# Side-chain swaps in a minibinder against a Flavobacterium DUF4406 protein

The target is a DUF4406 domain-containing protein from Flavobacterium.

Target sequence: MSIKKIYIAGKVTGLPPQEVKDKFSTAQATIEKLGFEAVNPIEVVKDFDIPWDVAMRKCIKALADCDAILVLDDWNDSKVAKIEIRLAIVLELEIFYNKPDFMPVVDPNNKHYFII

Starting binder sequence: MISIEEFVEKVVEIAKNYPSFIILLIVETEEDDGGSHVKVLRLEIESEEEEPNTEEKIEELYDKIKEVAQ

Backbone model:
């Protein structure tokens, strides 16, 4: 299966809102420059006033519609990103990394994907 | 021979000299009579910004990464 849609996973909670928006927008632009469709969870959840569980359900639905996940450098500090990565593994999505430190998480085959 | 981790670390170091460029890299471990080594399945380089000499820099970056993969 060819990769068309890539979900972005990274830390949100505990960071300044503008820093979060910029980080995810930058990752989105990178993905789109490479010719893929980006799924940016900040854009999926536009409304900051909705309950957390409703926002999480929207993100899970969006992730389930993707072919791959891009794991940002700060994922290990994010409970949500860790959940999304585990779900991506269960769904057999391709997993893209920025750095090699993340390669040993799970690899059911020999292929390793990087966006640097 | 070089591990995937060592290879990608070297690519990351090279990429520091090309901050306006995006590298898509897909690799795997290839086994043969000489042991394990890195096989580059896909290497694509895109520019984030319009700059003078973009095509020349892409070729330079491509060549440097391929040299590490040997």
């Amino acid at each position: 299966m060819s990769i068309k849609k890539i979900y972005i996973a990274g830390k949100v909670t505990g960071l300044p809102p503008q820093e979060v928006k910029d980080k995810f927008s930058t990752a989105q632009a990178t993905i789109e420059k490479l010719g893929f469709e980006a799924v940016n969870p900040i854009e999926v959840v536009k409304d900051f006033d909705i309950p957390w569980d409703v926002a999480m359900r929207k993100c899970i639905k969006a992730l389930a519609d993707c072919d791959a996940i891009l794991v940002l450098d700060d994922w290990n500090d994010s409970k949500v990103a860790k959940i999304e990565i585990r779900l991506a593994i269960v769904l057999e999505l391709e997993i893209f990394y920025n750095k090699p430190d993340f390669m040993p998480v799970v690899d059911p085959n020999n292929k390793h994907y990087f966006i640097i | 021979m070089i591990s995937i981790e060592e290879f990608v670390e070297k690519v990351v170091e090279i990429a520091k000299n090309y901050p306006s460029f995006i590298i898509l890299l897909i690799v795997e471990t290839e086994e043969d009579d000489g042991g394990s080594h890195v096989k580059v399945l896909r290497l694509e380089i895109e520019s984030e910004e319009e700059e003078p000499n973009t095509e020349e820099k892409i070729e330079e970056l491509y060549d440097k990464i391929k040299e590490v993969a040997q």

All structures and effects on binding described here are computed predictions, not laboratory measurements.

## I22T and I23L

The starting binder is the first baseline. Its Ile22 rests against target Thr30, Lys33 and Leu34, while its Ile23 forms a backbone hydrogen bond with target Ile116. Carrying I22T and I23L, the binder is predicted to bind less well, so the baseline stays. No reliable bound arrangement emerges, leaving no contacts to explain the loss.

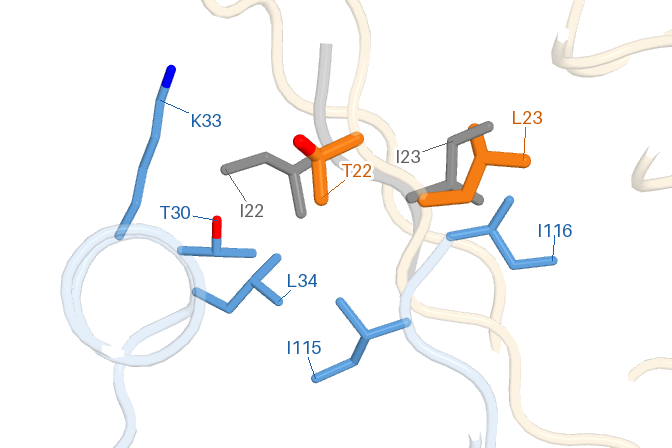
I22T and I23L near target Thr30, Lys33, Leu34 and Ile116, with old side chains gray, new ones orange and target residues blue. The close-ups each come from a single predicted structure, whose polar contacts are dashed; some don't hold up in repeat predictions, and the text doesn't count them.

## E9R and E46D

Binder Glu9 touches target Pro100, and binder Glu46 touches target Leu34. E9R with E46D is a predicted improvement and becomes the baseline. Arg9 finds no steady partner, Asp46 shifts to target Lys33, and the binder's first strand gains contacts with target Asn110, Phe114 and Ile116. That strand may sit better, though neither swap can be credited alone.

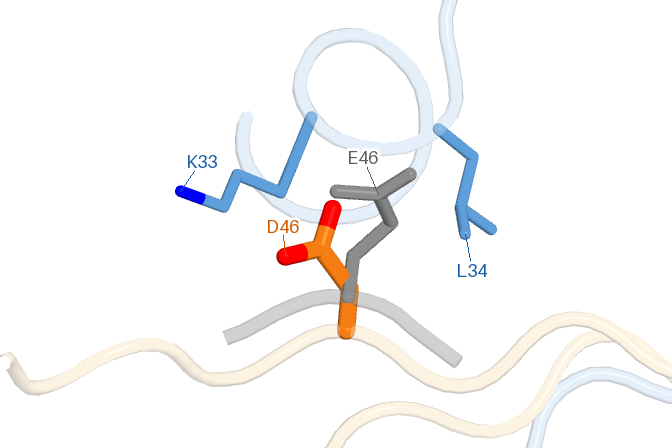
E46D beside target Lys33 and Leu34.

## D46V and E48K

Asp46, on the binder's second strand, lies against target Lys33, while the binder's loop residue Glu48 has no lasting contact. Swap in D46V and E48K, and the modelled binding strengthens, giving a new baseline. Val46 keeps the Lys33 contact, and Lys48 only grazes that residue. Valine may suit the lysine's hydrocarbon stem, although its effect is not isolated.

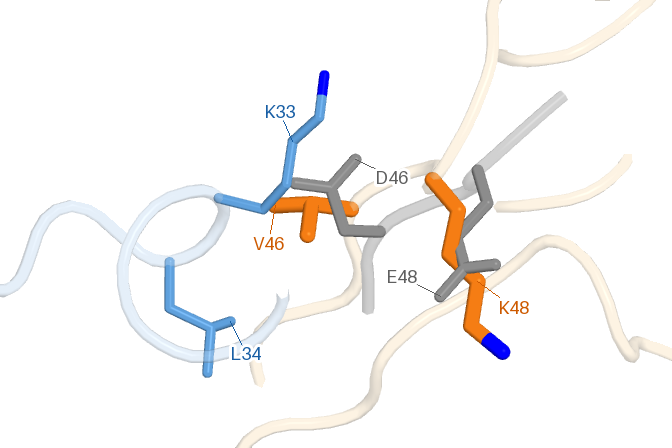
D46V and E48K beside target Lys33 and Leu34.

## R9E and I26V

In this baseline, binder Arg9 forms a salt bridge with target Asp101, and binder Ile26 meets target Tyr113. With R9E and I26V, predicted binding is about unchanged, and neither swap is kept. Glu9 rests on target Pro100, and Val26 still reaches Tyr113. The salt bridge appears dispensable, since even charge reversal is tolerated here.

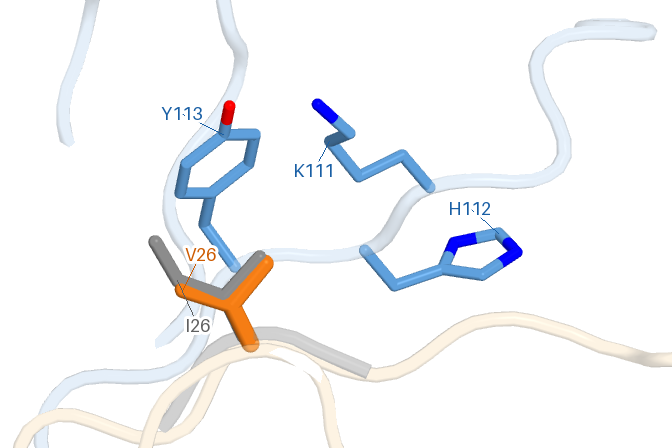
I26V with target Lys111, His112 and Tyr113.

## E5D and V27L

Binder Glu5 touches target Pro100, close to the like-charged Asp101. Binder Val27 both lies against target His112 and pairs with its backbone. E5D with V27L is a predicted impairment and is set aside. Asp5 only brushes target Pro100 and Met103, while Leu27 keeps the backbone bond but moves its packing to target Phe114. Either the shorter acid or the bulkier strand residue could be responsible.

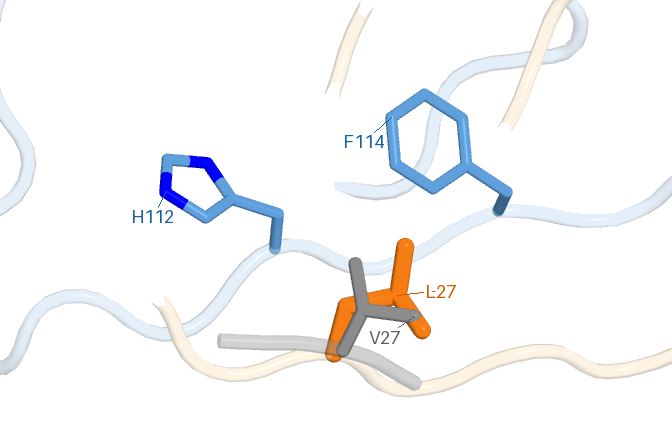
V27L with target His112 and Phe114.

## E5K, I26L and K48Q

Binder Glu5 and Ile26 contact target Pro100 and Tyr113 respectively, and binder Lys48 grazes target Lys33. Swap in E5K, I26L and K48Q, and the design is expected to bind much like the baseline, which stands. Lys5 scarcely reaches Pro100, Leu26 spreads across target Lys111, His112 and Tyr113, and Gln48 makes a backbone hydrogen bond to Lys33. Added contacts apparently need not improve the fit.

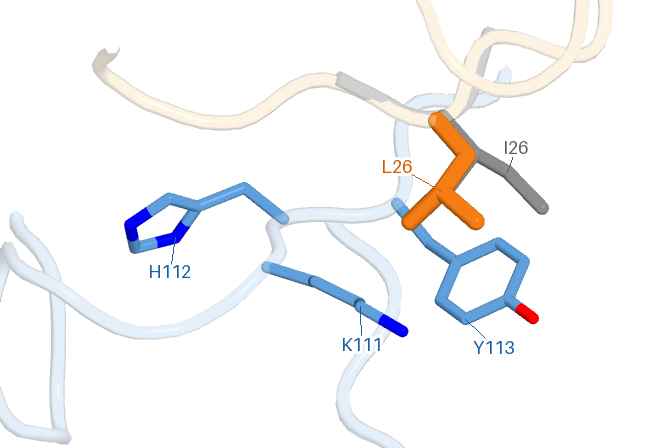
I26L with target Lys111, His112 and Tyr113.

## I4N and V8W

On the binder's helix, Ile4 meets target His112 and Phe114, and Val8 meets target Pro100 and Phe114. Carrying I4N and V8W, the binder is essentially unchanged in computed binding, so the baseline holds. Asn4 loses steady contact, whereas Trp8 keeps valine's partners and adds target Ile116. The large ring may offset the packing lost at position 4.

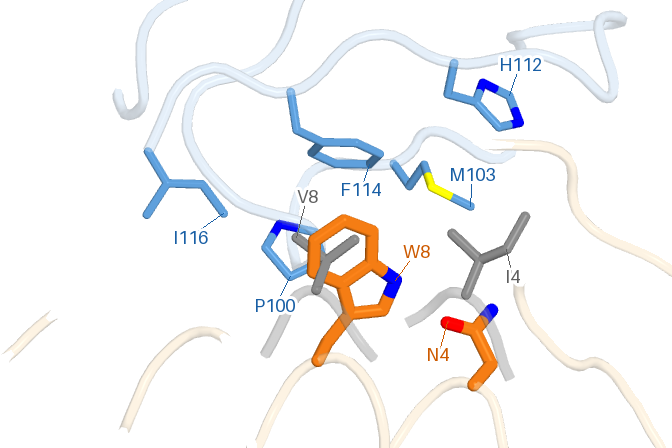
V8W and I4N among target Pro100, Met103, His112, Phe114 and Ile116.

## R9M and I23T

Binder Arg9 pairs with target Asp101, and binder Ile23 bonds to the backbone of target Ile116. The prediction for R9M with I23T is a wash, and the baseline is retained. Met9 settles on target Pro100, and Thr23 preserves the backbone bond. Threonine, like isoleucine, branches at its beta carbon, which favors strand geometry and may explain the tolerance.

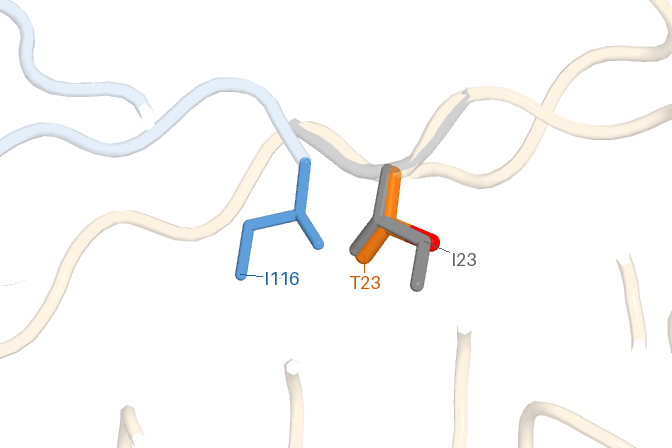
I23T beside target Ile116.

## I4V, S20N and E44K

Binder Ile4 lies against target His112 and Phe114, while binder Ser20 and Glu44 have no stable partners on the target. Swap in I4V, S20N and E44K, and the result is a stronger predicted binder that becomes the baseline. Val4 meets target Met103 and His112, Asn20 remains free, and Lys44 hydrogen-bonds to the backbone of target Leu34. Binder Glu28 also gains contact with target Lys111. Lysine can donate a hydrogen bond where glutamate cannot, which is one plausible contribution.

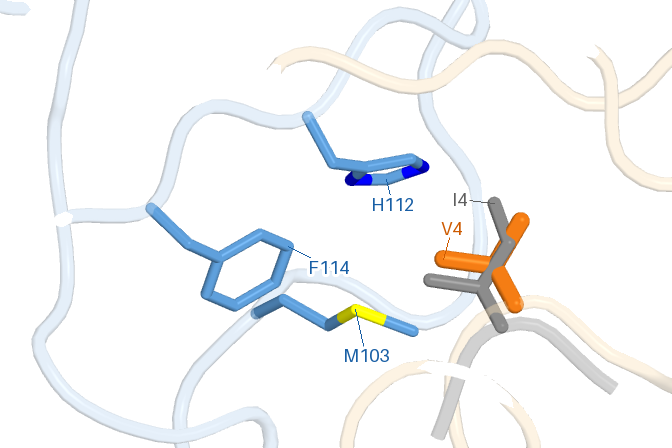
I4V with target Met103, His112 and Phe114.

## E5I and I26L

Binder Glu5 sits on target Pro100, and binder Ile26 on target Tyr113. With E5I and I26L, modelled binding stays level, and the swaps are not carried forward. Ile5 keeps Pro100 and Leu26 again adds target Lys111 and His112, but binder Val4 loses His112. Extra hydrophobic surface at position 5 seems to offer little.

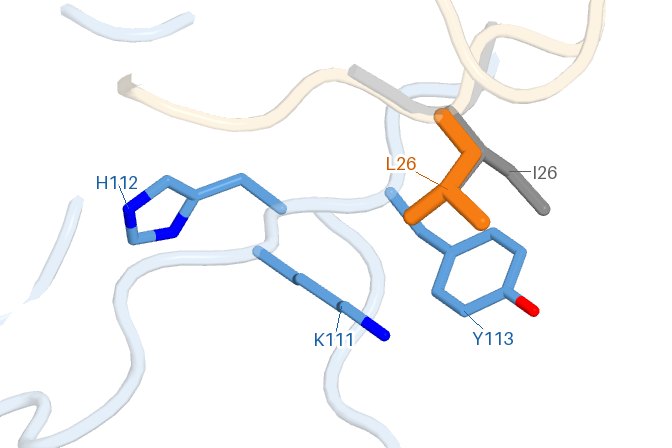
I26L alongside target Lys111, His112 and Tyr113.

## V8Y and V27L

Binder Val8 contacts target Pro100 and Phe114, and binder Val27 contacts target His112. V8Y with V27L is a large predicted impairment, leaving the baseline in place. Tyr8 hydrogen-bonds to the Pro100 backbone and extends to target Met103 and Ile116, while Leu27 again turns toward Phe114. Two enlarged side chains converging on that ring may crowd the interface, which would fit binder Glu28 losing target Lys111.

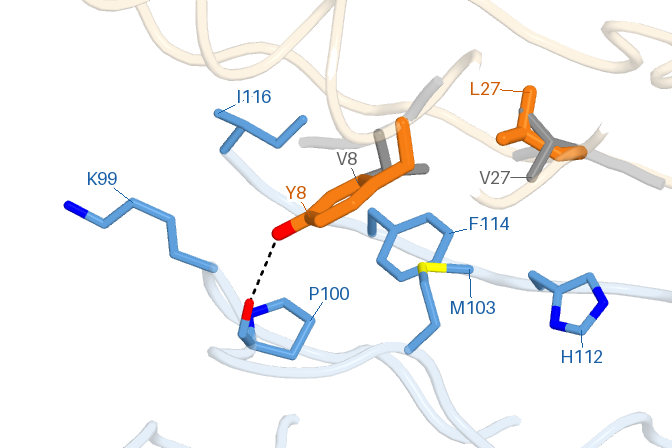
V8Y and V27L among target Pro100, Met103, His112, Phe114 and Ile116.

## R9K and T29E

Binder Arg9 touches target Pro100 and bridges to Asp101, while binder Thr29 pairs with the backbone of target Asn110. Swap in R9K and T29E, and the binder ends up weaker in the prediction, so both are dropped. Lys9 keeps Pro100 without the salt bridge, and Glu29 keeps the backbone bond. Because earlier designs tolerate losing that bridge, suspicion falls on glutamate, a poorer strand former than threonine.

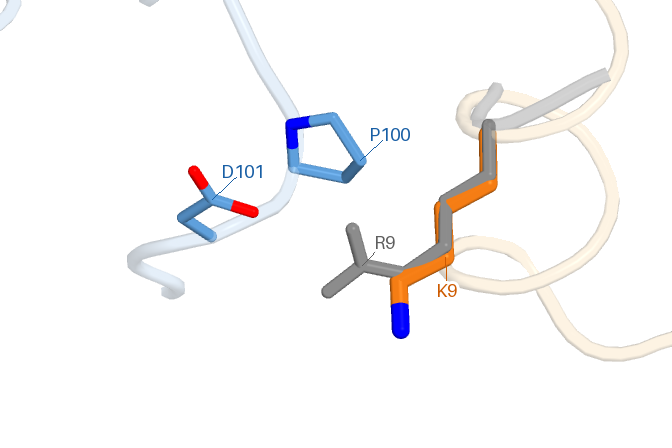
R9K beside target Pro100 and Asp101.

## E28R, T29E and E30I

Binder Glu28 rests on target Lys111, binder Thr29 bonds to target Asn110, and binder Glu30 has no steady contact. Carrying E28R, T29E and E30I, the design is impaired in computed binding and is not kept. Arg28 meets Asn110 and Lys111, placing two positive charges close together. Glu29 retains the backbone bond, and Ile30 stays unengaged. Charge repulsion and the recurring T29E are both plausible causes.

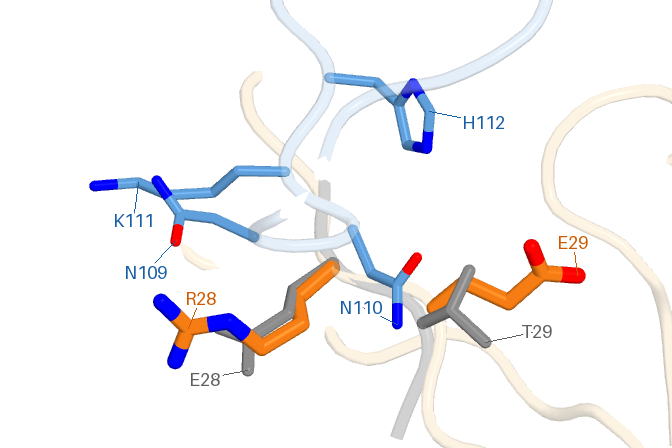
E28R and T29E with target Asn109, Asn110, Lys111 and His112.

## R9W, V12I and K44I

Binder Arg9 engages target Pro100 and Asp101, binder Val12 touches target Ile116, and binder Lys44 bonds to target Leu34. Together, R9W, V12I and K44I are a predicted wash, and the baseline continues. Trp9 covers target Lys99, Pro100 and Asp101, Ile12 adds Lys99, and Ile44 only skims Leu34. Either the new packing offsets the lost polar bonds, or those bonds matter little.

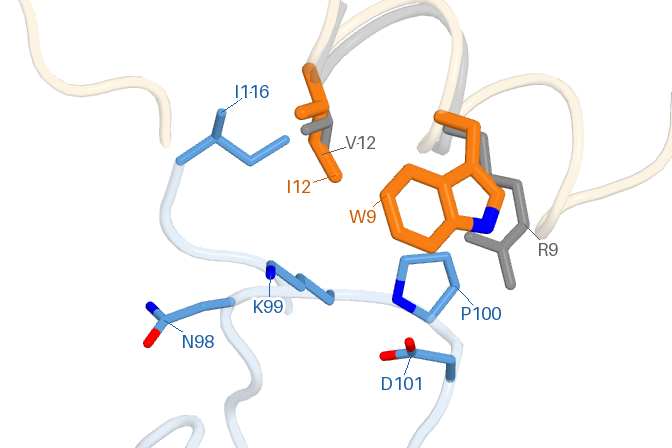
V12I and R9W near target Lys99, Pro100, Asp101 and Ile116.

## I26M and V27Y

Binder Ile26 and Val27 lie against target Tyr113 and His112 respectively. Swap in I26M and V27Y, and expected binding falls far below the baseline, which remains. Both residues keep their partners, and Tyr27 adds a hydrogen bond to target Tyr97. However, binder Val4, Glu5 and Val12 lose target His112, Pro100 and Ile116 respectively, suggesting that the bulky ring displaces the helix.

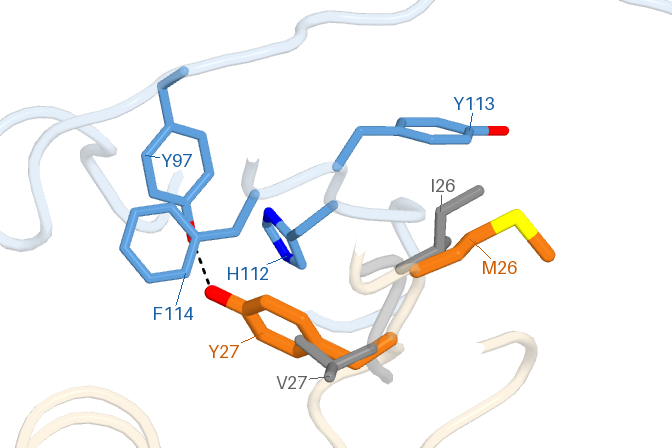
V27Y and I26M with target Tyr97, His112, Tyr113 and Phe114.

## A15I and V27L

Binder Ala15 just reaches target Ile116, and binder Val27 sits against target His112. With A15I and V27L, the binder is predicted to be weaker, and the baseline is unchanged. Ile15 packs against Ile116, while Leu27 keeps only its backbone bond to His112. Leu27 accompanies a loss with each of three different partner swaps, making it the likely cause.

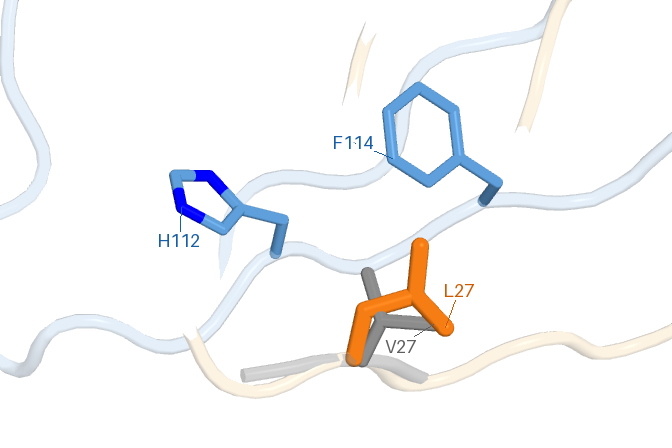
V27L alongside target His112 and Phe114.

## I23Q and K48L

Binder Ile23 and Lys48 make backbone hydrogen bonds to target Ile116 and Lys33 respectively. I23Q with K48L is a severe computed impairment and is discarded. The binder cannot be placed on the target with confidence, so contacts offer no explanation. Losing beta branching at position 23 is a possibility, consistent with the earlier leucine and threonine designs.

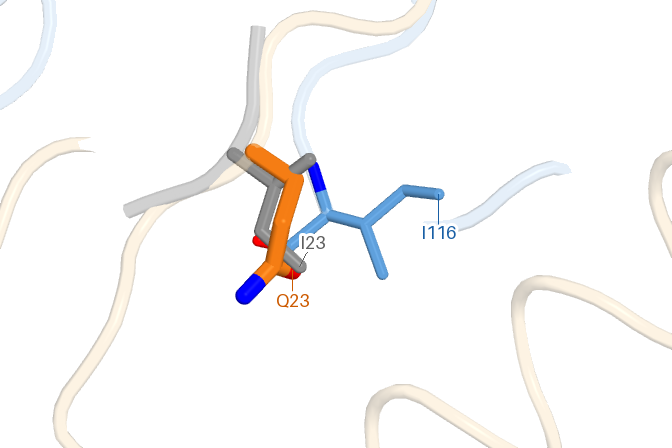
I23Q beside target Ile116.

## I22L, E28M and S47E

Binder Ile22 nestles against target Thr30, Lys33 and Leu34, binder Glu28 meets target Lys111, and binder Ser47 grazes Lys33. Swap in I22L, E28M and S47E, and modelled binding is far weaker, so the baseline stands. Leu22 loses Leu34, Met28 only brushes target Asn109, Asn110 and His112, and Glu47 remains marginal. Binder Thr29 also loses its backbone bond to Asn110, so the strand may be loosened at both ends.

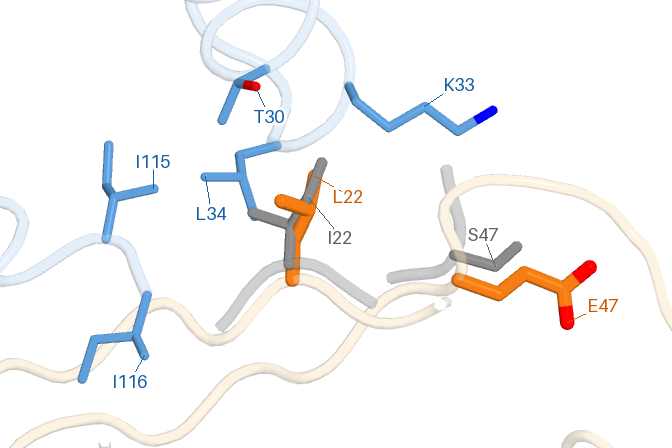
I22L and S47E near target Thr30, Lys33 and Leu34.

## The design with I4V, E9R, S20N, E44K, E46V and E48K

The best design overall is the baseline established by I4V, S20N and E44K, which also inherits Arg9, Val46 and Lys48. It is predicted to bind far better than the start, and its interface is modelled with confidence.

Final binder sequence: MISVEEFVRKVVEIAKNYPNFIILLIVETEEDDGGSHVKVLRLKIVSKEEEPNTEEKIEELYDKIKEVAQ

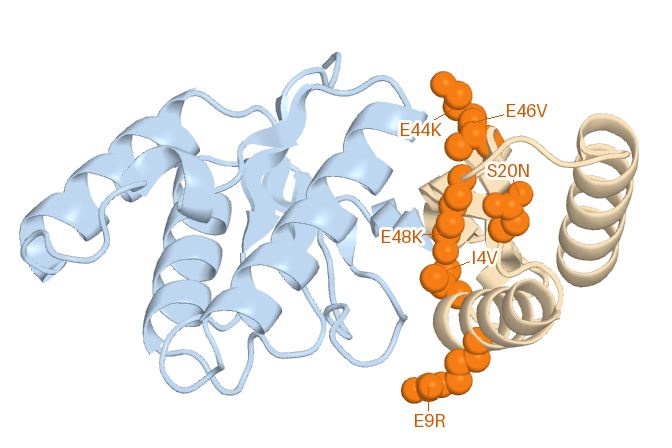
The final complex, with the target pale blue, the binder pale orange and side chains that differ from the start as orange spheres.

## What the target wants from a binder

The predictions favor a binder strand whose residues 23, 25, 27 and 29 pair with the backbone of target Ile116, Phe114, His112 and Asn110. Since every design combines swaps, individual preferences are inferences. Beta-branched side chains appear to suit this strand: isoleucine at 22, isoleucine or threonine at 23, valine at 27 and threonine at 29. Binder Leu24, never varied, supplies hydrophobic contact with target Leu34, Phe36 and Phe96, and position 26 accepts isoleucine, valine or leucine against target Tyr113.

On the binder's helix, the predictions favor compact hydrophobic residues at 4, 8, 11 and 12, covering target Pro100, Met103, His112, Phe114 and Ile116. Position 9 tolerates varied chemistry. Near target Lys33 and Leu34, the favored binder replaces acidic residues with Lys44, Val46 and Lys48.

The clearest thing to avoid is enlarging binder Val27. The predictions also disfavor designs that replace Ile22, put leucine or glutamine at 23, exchange the Glu28 facing target Lys111, or introduce glutamate at 29. Extra contacts from larger side chains do not reliably improve predicted binding, and keeping the strand and helix seated together appears to matter more.